A binder for this site on a bacterial toxin had to solve two chemical problems at once. It needed to cover exposed aromatic and leucine side chains on a helix and its adjoining loop, while also accommodating nearby arginines and backbone groups that are costly to bury without polar partners.

Target sequence: MSRYIFSKEAEKDLIAIYRYGYLNYGENQAERYQQALKRKCQFLSDNPYLYRERTEFNPPMRFHPHQKHLIIYLAKSDHILIVRILHELMDVEQNLDA

Starting design, an 81-residue minibinder: MELREIKRLAKRLRAAKTLAARRKYVERLIAALIEFGDKSRSEKERELAEHMRGGPKEDFDDQINAALVFANYLLKKYGLQ

Folding the sequences together gives this model.
Amino acid sequence: MSRYIFSKEAEKDLIAIYRYGYLNYGENQAERYQQALKRKCQFLSDNPYLYRERTEFNPPMRFHPHQKHLIIYLAKSDHILIVRILHELMDVEQNLDA
Amino acid sequence: MELREIKRLAKRLRAAKTLAARRKYVERLIAALIEFGDKSRSEKERELAEHMRGGPKEDFDDQINAALVFANYLLKKYGLQ
Repeated sequence: MSRYIFSKEAEKDLIAIYRYGYLNYGENQAERYQQALKRKCQFLSDNPYLYRERTEFNPPMRFHPHQKHLIIYLAKSDHILIVRILHELMDVEQNLDA
Repeated sequence: MELREIKRLAKRLRAAKTLAARRKYVERLIAALIEFGDKSRSEKERELAEHMRGGPKEDFDDQINAALVFANYLLKKYGLQ
């Protein structure tokens, strides 16, 4: 089974997403959303090349929308690195340079 | 026969030069991939078909890439190139 790893920034993103969900929709919904997100990360790790590289970024990155968020990742030889998990309305270029 | 149709549609999609042709063949290829995957005994192939079925398609070039990657996976796995 292929692996995925969160960057430090993506870990902060995941915590913020969970906290927002907890405060607005309650613990059960926040937990369901987080588990769905992790299942999608596993799917992407099993299919790392399904989405194209976006060459306007350096290094080029792959993007996958999942519900309200955009999963941004790099394909490595034996895993994927989840670089960020941004809300679908965010400016990706602004947020990736942070 | 289904895999031969997938192969044919993938070839036409790669050769398509106009937006209209690319849209036509990606839609047909996705439909064929879903039909194949829905009948498959492979959990991975069923999951890929469900993925192709779900959600809005926000990026046209990603739709094409995903359809071609799935098609190539099937053709390689089942010996059709």

All structures and binding outcomes here were predictions from modelled interfaces, not measurements.

In the starting model, Glu47, Leu48 and His51 of the binder's third helix gathered around target Phe43, and His51 hydrogen-bonded to target Lys40 and Tyr51. In the following loop and fourth helix, binder Asp59, Asp61 and Asp62 met target Arg52, while binder Asn65, Ala66 and Val69 lay along target Leu50. Every mutation below was in the binder, made on the best design so far and compared with it.

## Trial 1: positions 58, 69 and 75

Mutating glutamate 58 to phenylalanine, valine 69 to serine and leucine 75 to isoleucine reduced predicted binding. Binder Glu58 had rested against target Pro65 and binder Val69 against target Leu50, while position 75 had no steady contact. Serine may have left the target's leucine less well covered, but the variant could not be placed reliably, so the cause stayed open.

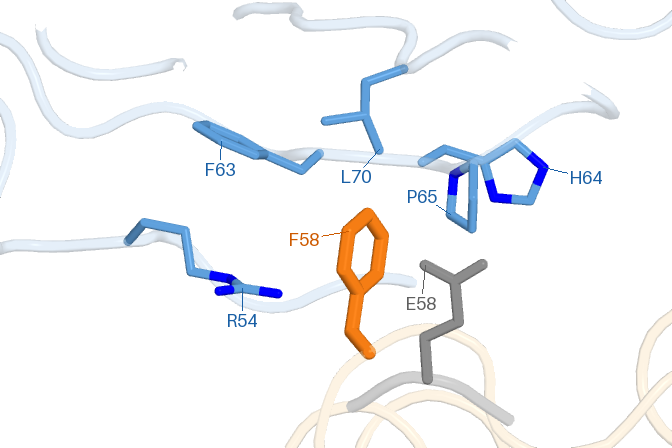
Glutamate 58 to phenylalanine, with the old side chain in gray, the new one in orange, and target residues including Phe63, His64 and Pro65 in blue. Only one of the repeated predictions is pictured each time, with dashes for its possible hydrogen bonds; a bond that most other predictions lack is treated as absent in the text.

## Trial 2: positions 44, 47 and 65

With lysine 44 to arginine, glutamate 47 to leucine and asparagine 65 to glycine, predicted binding was weaker. Binder Lys44 had only grazed the target, Glu47 had leaned on target Phe43, and binder Asn65 had hydrogen-bonded to the backbone of target Tyr49 and Leu50. No dependable complex emerged, though removal of the asparagine's amide was a plausible cost.

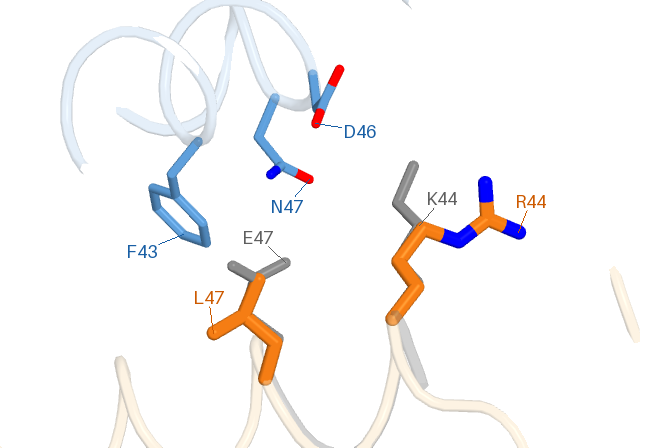
Lysine 44 to arginine and glutamate 47 to leucine, laid onto the earlier pose beside target Phe43, Asp46 and Asn47.

## Trial 3: positions 51, 61 and 66

Histidine 51 to arginine, aspartate 61 to phenylalanine and alanine 66 to arginine together gave a predicted loss. The original residues had touched target Phe43, Arg52 and Leu50, respectively, and the new arrangement was uncertain. Adding positive charges and removing an acid probably suited this basic surface poorly, and the larger side chains may have crowded it.

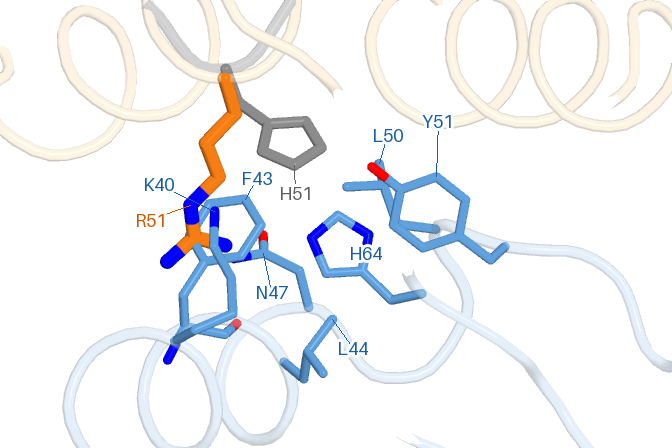
Histidine 51 to arginine, overlaid on the earlier pose near target Lys40, Phe43, Leu50 and Tyr51.

## Trial 4: positions 65 and 66

Changing asparagine 65 to glycine and alanine 66 to leucine was expected to hurt. Both fourth-helix residues had hydrogen-bonded to the backbone of target Leu50, Ala66 through its own backbone. Such a bond requires the chains to approach closely, which leucine may have obstructed just as the neighbouring amide was removed. The model was too uncertain to confirm this.

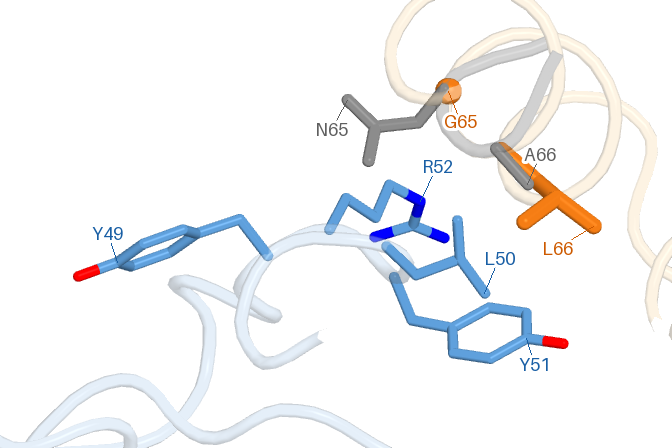
Asparagine 65 to glycine and alanine 66 to leucine, laid onto the earlier pose against target Tyr49 through Arg52.

## Trial 5: positions 62 and 65

After aspartate 62 to lysine and asparagine 65 to threonine, predicted binding was reduced. Binder Asp62 had formed a salt bridge with target Arg52 and a hydrogen bond to its backbone. The variant had no trustworthy placement, but lysine would likely repel that arginine, and threonine might not reach the backbone groups that binder Asn65 had held.

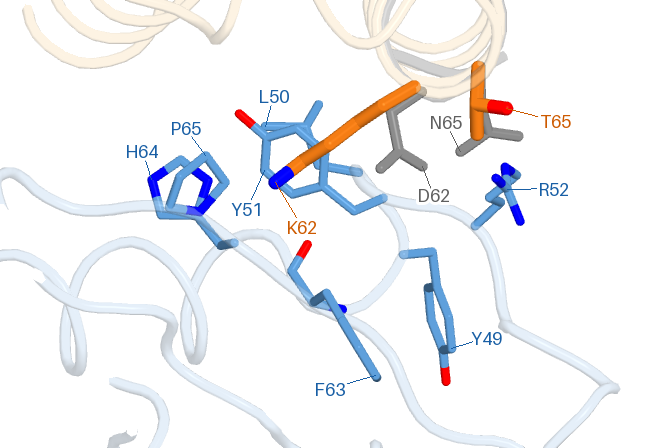
Aspartate 62 to lysine and asparagine 65 to threonine, overlaid on the earlier pose near target Tyr49 through Arg52.

## Trial 6: positions 44, 59 and 66

Lysine 44 to leucine, aspartate 59 to leucine and alanine 66 to isoleucine weakened predicted binding. From the binder's loop, Asp59 had formed salt bridges with target Arg52 and Arg54, which leucine cannot do. Branched isoleucine may also have fitted poorly where alanine had met target Leu50. Without a reliable structure, neither explanation could be checked.

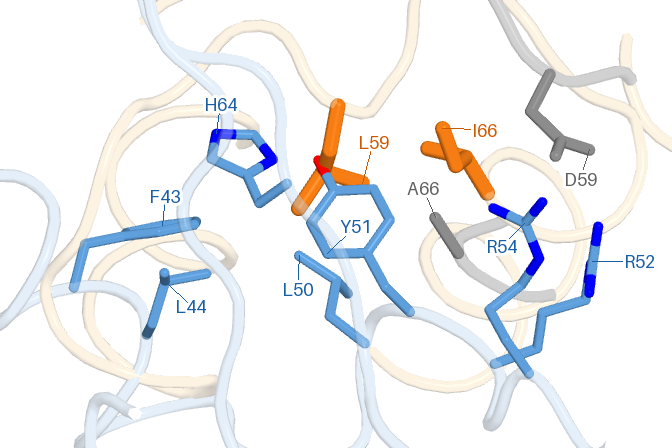
Aspartate 59 to leucine and alanine 66 to isoleucine, laid onto the earlier pose near target Leu50, Arg52 and Arg54.

## Trial 7: positions 59 and 61

Pairing aspartate 59 to arginine with aspartate 61 to leucine brought a predicted loss. Both binder acids had contacted target Arg52, and the mutations replaced them with a like charge and a hydrocarbon. The new contacts could not be established, but poorer charge complementarity was a reasonable inference.

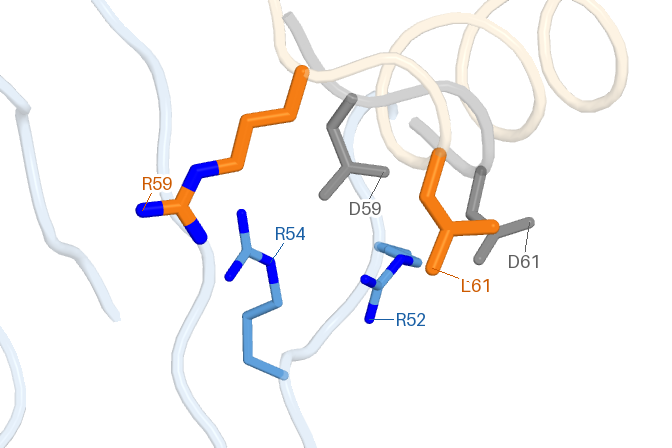
Aspartate 59 to arginine and aspartate 61 to leucine, with target Arg52 and Arg54.

## Trial 8: positions 54 and 66

With glycine 54 to threonine and alanine 66 to glycine, predicted binding was much stronger, and both mutations were carried forward. Binder Gly66 kept the backbone hydrogen bond to target Leu50 while giving up alanine's packing against it. Binder His51 now touched that leucine and lost its hydrogen bond to target Tyr51.

Removing a methyl group may have let the fourth helix settle more comfortably on the target's loop. Position 54 had no steady contact before or after, but threonine could have influenced the third helix, so neither mutation could take sole credit.

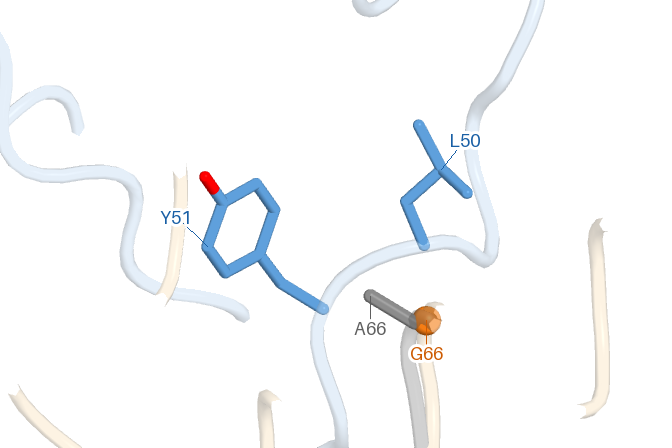
Alanine 66 to glycine, with target Leu50 and Tyr51.

## Trial 9: positions 12, 30 and 58

Arginine 12 to lysine, isoleucine 30 to lysine and glutamate 58 to aspartate improved predicted binding, and this became the best design so far. Binder Glu58 had by then no consistent partner, whereas Asp58 lay against target Tyr51 and hydrogen-bonded to it. Binder His51 also regained its bond to that tyrosine. The shorter acid may have fitted better, although indirect effects from positions 12 and 30, both off the interface, remained possible.

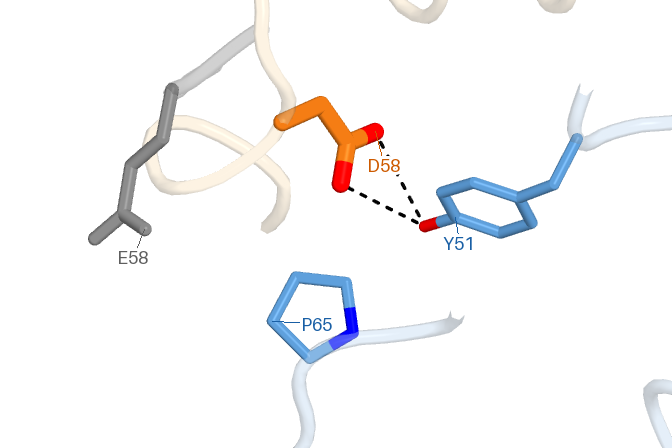
Glutamate 58 to aspartate, with target Tyr51 and Pro65.

## Trial 10: positions 27 and 56

Mutating glutamate 27 to serine and proline 56 to glycine gave a predicted gain, and both were kept. Neither position, in the second helix or the loop, held a steady target contact before or after, and binder His51 lost its packing against target Leu50. The contacts did not explain the gain, though glycine might have allowed the loop to adjust.

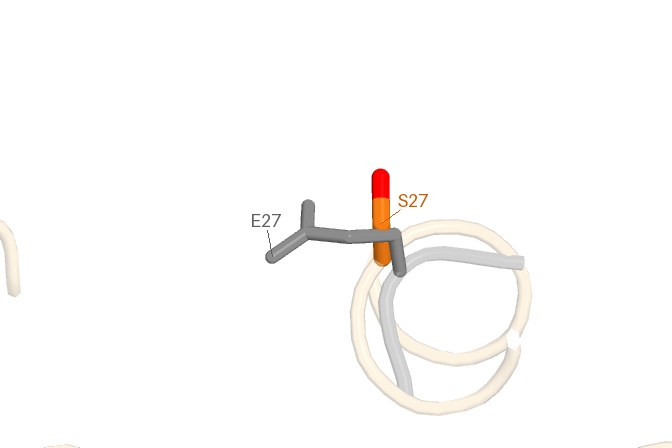
Glutamate 27 to serine, with no target residue close enough to be drawn.

## Trial 11: positions 30 and 58

Returning lysine 30 to isoleucine and aspartate 58 to glutamate greatly reduced predicted binding. Binder Glu58 still touched and hydrogen-bonded to target Tyr51, but neighbouring binder Lys57 lost its contact with target Pro65. The extra methylene may have shifted the loop. This agreed with trial 9, although positions 30 and 58 again changed together and could not be separated.

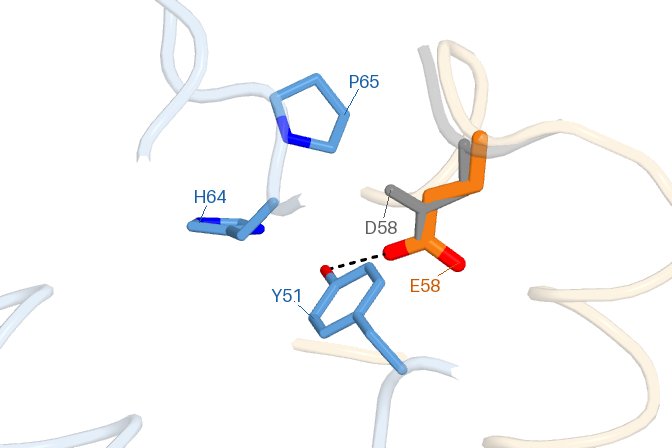
Aspartate 58 to glutamate, with target Tyr51, His64 and Pro65.

## Trial 12: positions 51 and 65

Histidine 51 to phenylalanine with asparagine 65 to glutamine was expected to hurt. Binder Phe51 covered target Phe43, Leu50 and Tyr51 but could not make histidine's hydrogen bond to the tyrosine. Binder Gln65 kept the bond to the backbone of target Tyr49 and lost the one to Leu50. Binder Lys57 also lost its contacts with target Pro65, Gln67 and Glu88. The added nonpolar contact apparently did not repay these losses.

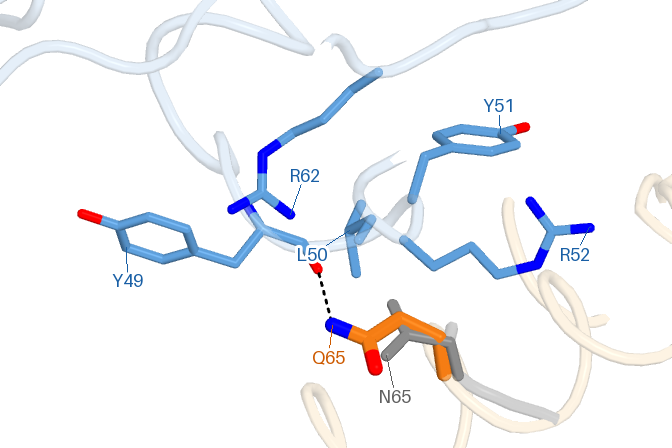
Asparagine 65 to glutamine, with target Tyr49 through Arg52 and Arg62.

## Trial 13: positions 38, 58 and 66

Aspartate 38 to glutamate, aspartate 58 to phenylalanine and glycine 66 to proline produced a large predicted loss. No reliable complex was found. Position 38 had been off the interface, but phenylalanine could not reproduce the acid's hydrogen bond to target Tyr51. Proline, which lacks a backbone amide hydrogen and distorts helices, probably disrupted the backbone pairing with target Leu50.

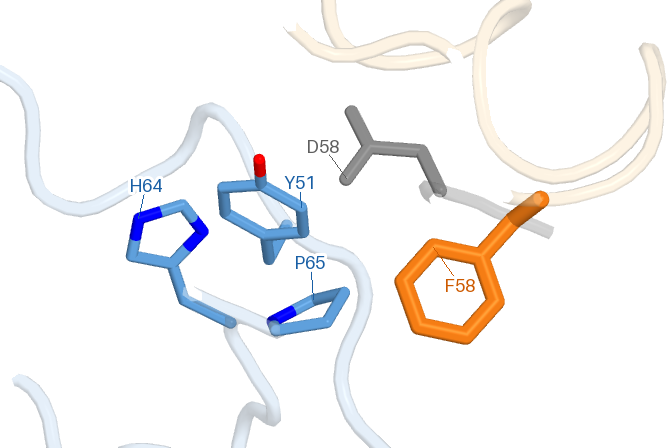
Aspartate 58 to phenylalanine, laid onto the earlier pose beside target Tyr51, His64 and Pro65.

## Trial 14: positions 51, 65 and 66

After histidine 51 to methionine, asparagine 65 to methionine and glycine 66 to methionine, predicted binding was far weaker. Each original residue had hydrogen-bonded within the target's stretch from Tyr49 to Tyr51. The binder's placement became uncertain, plausibly because methionine removed the polar groups at 51 and 65 and added bulk where the backbones had met.

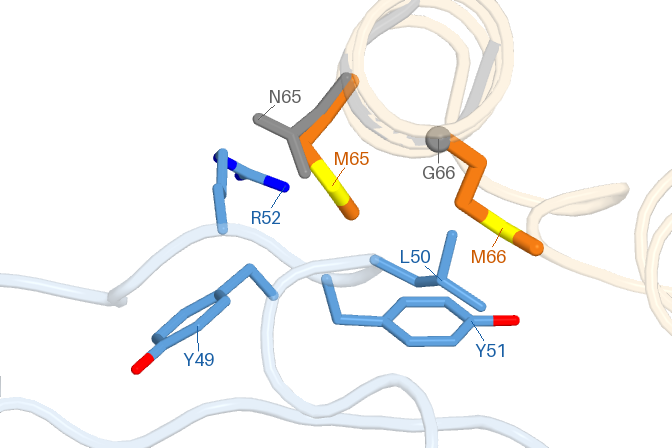
Asparagine 65 to methionine and glycine 66 to methionine, overlaid on the earlier pose against target Tyr49 through Arg52.

## Trial 15: positions 51 and 65

Histidine 51 to leucine and asparagine 65 to tryptophan sharply reduced predicted binding. Leucine offered no hydrogen bond for target Tyr51, and tryptophan was probably too large for asparagine's place against the backbone of target Tyr49 and Leu50. This reading rested on the old contacts, since the variant gave no dependable new ones.

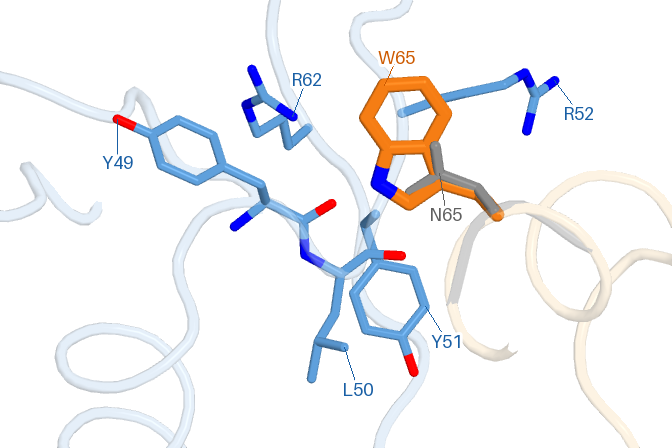
Asparagine 65 to tryptophan, laid onto the earlier pose near target Tyr49 through Arg52 and Arg62.

## Trial 16: positions 44 and 62

Changing lysine 44 to arginine and aspartate 62 to glutamine was expected to hurt considerably. Binder Arg44 gained hydrogen bonds to target Asn47 and the backbone of Asp46, residues that lysine had only brushed. Binder Gln62 bonded to the backbone of target Leu50 and Arg52 but, being neutral, lost the salt bridge.

Nearby, binder Asp61 lost contact with target Arg52, and binder Asn65 and Gly66 lost their bonds to target Tyr49 and Leu50, respectively. This suggested that the aspartate had helped to position the whole fourth helix, which new bonds at the edge could not replace.

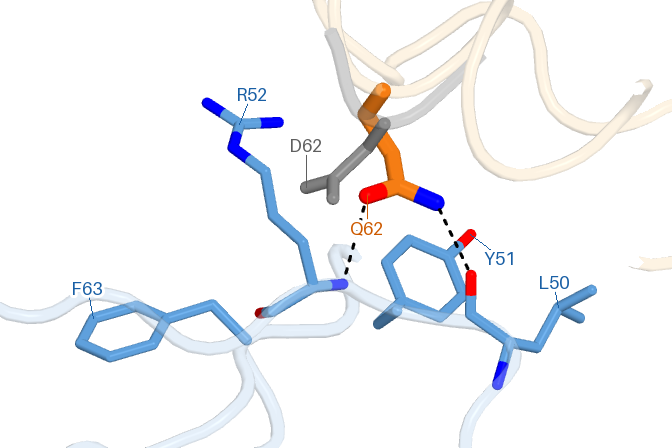
Aspartate 62 to glutamine, with target Leu50, Tyr51, Arg52 and Phe63.

## Trial 17: positions 44 and 62

Lysine 44 to arginine, this time with aspartate 62 to methionine, led to a large predicted loss. Methionine's side chain could supply neither the charge nor the hydrogen bond that aspartate had offered target Arg52. Unlike the glutamine variant, which differed only at position 62, this one could not be placed with confidence, suggesting that polarity there mattered.

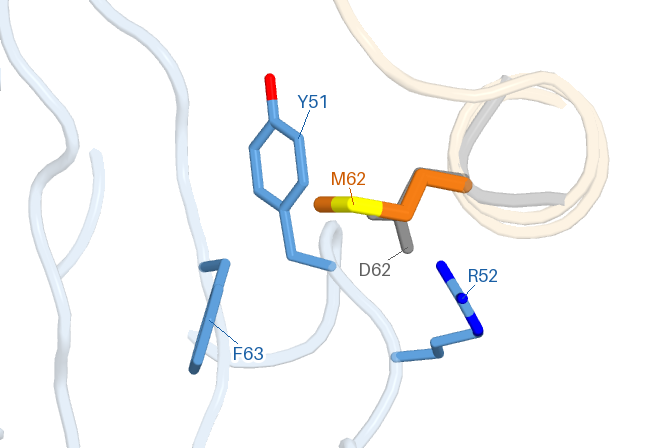
Aspartate 62 to methionine, overlaid on the earlier pose beside target Tyr51, Arg52 and Phe63.

## Trial 18: positions 11 and 72

With lysine 11 to arginine and asparagine 72 to serine, predicted binding was essentially unchanged, and neither mutation was kept. These positions, in the binder's first and fourth helices, had no steady contact with the target in either form, consistent with the neutral result.

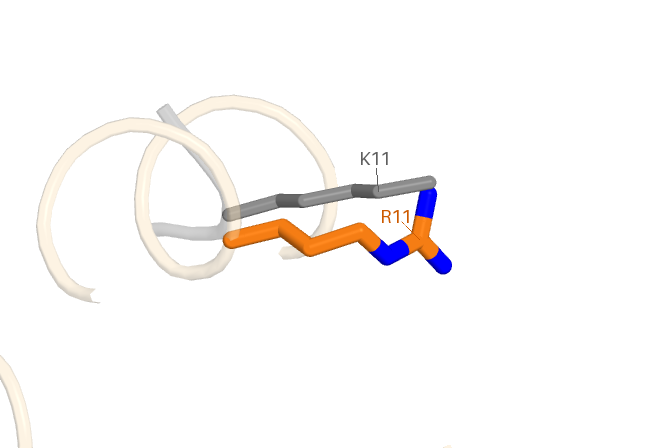
Lysine 11 to arginine, with no target residue near enough to be shown.

## What the predictions favored

The best design overall came from trial 10, with predicted binding far stronger than at the start and a confidently modelled interface. It carried arginine 12 to lysine, glutamate 27 to serine, isoleucine 30 to lysine, glycine 54 to threonine, proline 56 to glycine, glutamate 58 to aspartate and alanine 66 to glycine.

Final sequence: MELREIKRLAKKLRAAKTLAARRKYVSRLKAALIEFGDKSRSEKERELAEHMRTGGKDDFDDQINGALVFANYLLKKYGLQ

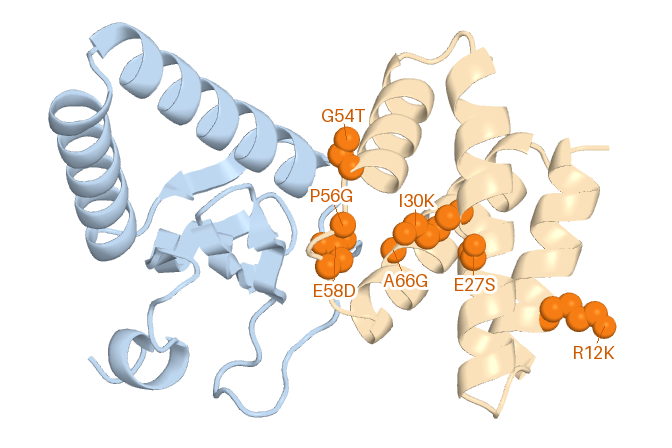
The whole final complex, with the target in pale blue, the binder in pale orange and side chains that differ from the start as orange spheres.

The predictions favored a close, polar fit to the target's loop from Tyr49 to Arg52. Along its backbone, that meant a short amide at binder position 65 and glycine at 66. Around target Arg52, it meant aspartates at binder positions 59, 61 and 62, with 59 and 62 forming salt bridges. Target Tyr51 was best served by binder His51 and Asp58, each of which both touched it and hydrogen-bonded to it.

Around this centre, binder Glu47 and Leu48 covered target Phe43, and the nonpolar Leu48 and Val69 of the binder met target Leu50. Binder Lys57 lay against target Pro65, bonded to the backbone of target Gln67 and paired with target Glu88. Binder positions 48 and 57 were never mutated, so their value was inferred from contacts alone.

Because every trial combined mutations, preferences at single positions remained inferences, and binder Lys30 with Asp58, like Thr54 with Gly66, were supported only together. The predictions disfavored designs that neutralized or reversed the acids facing target Arg52, put bulk or proline at binder position 66, or replaced binder His51, Asp58 or Asn65, even when the replacement at 58 or 65 was longer by only a methylene.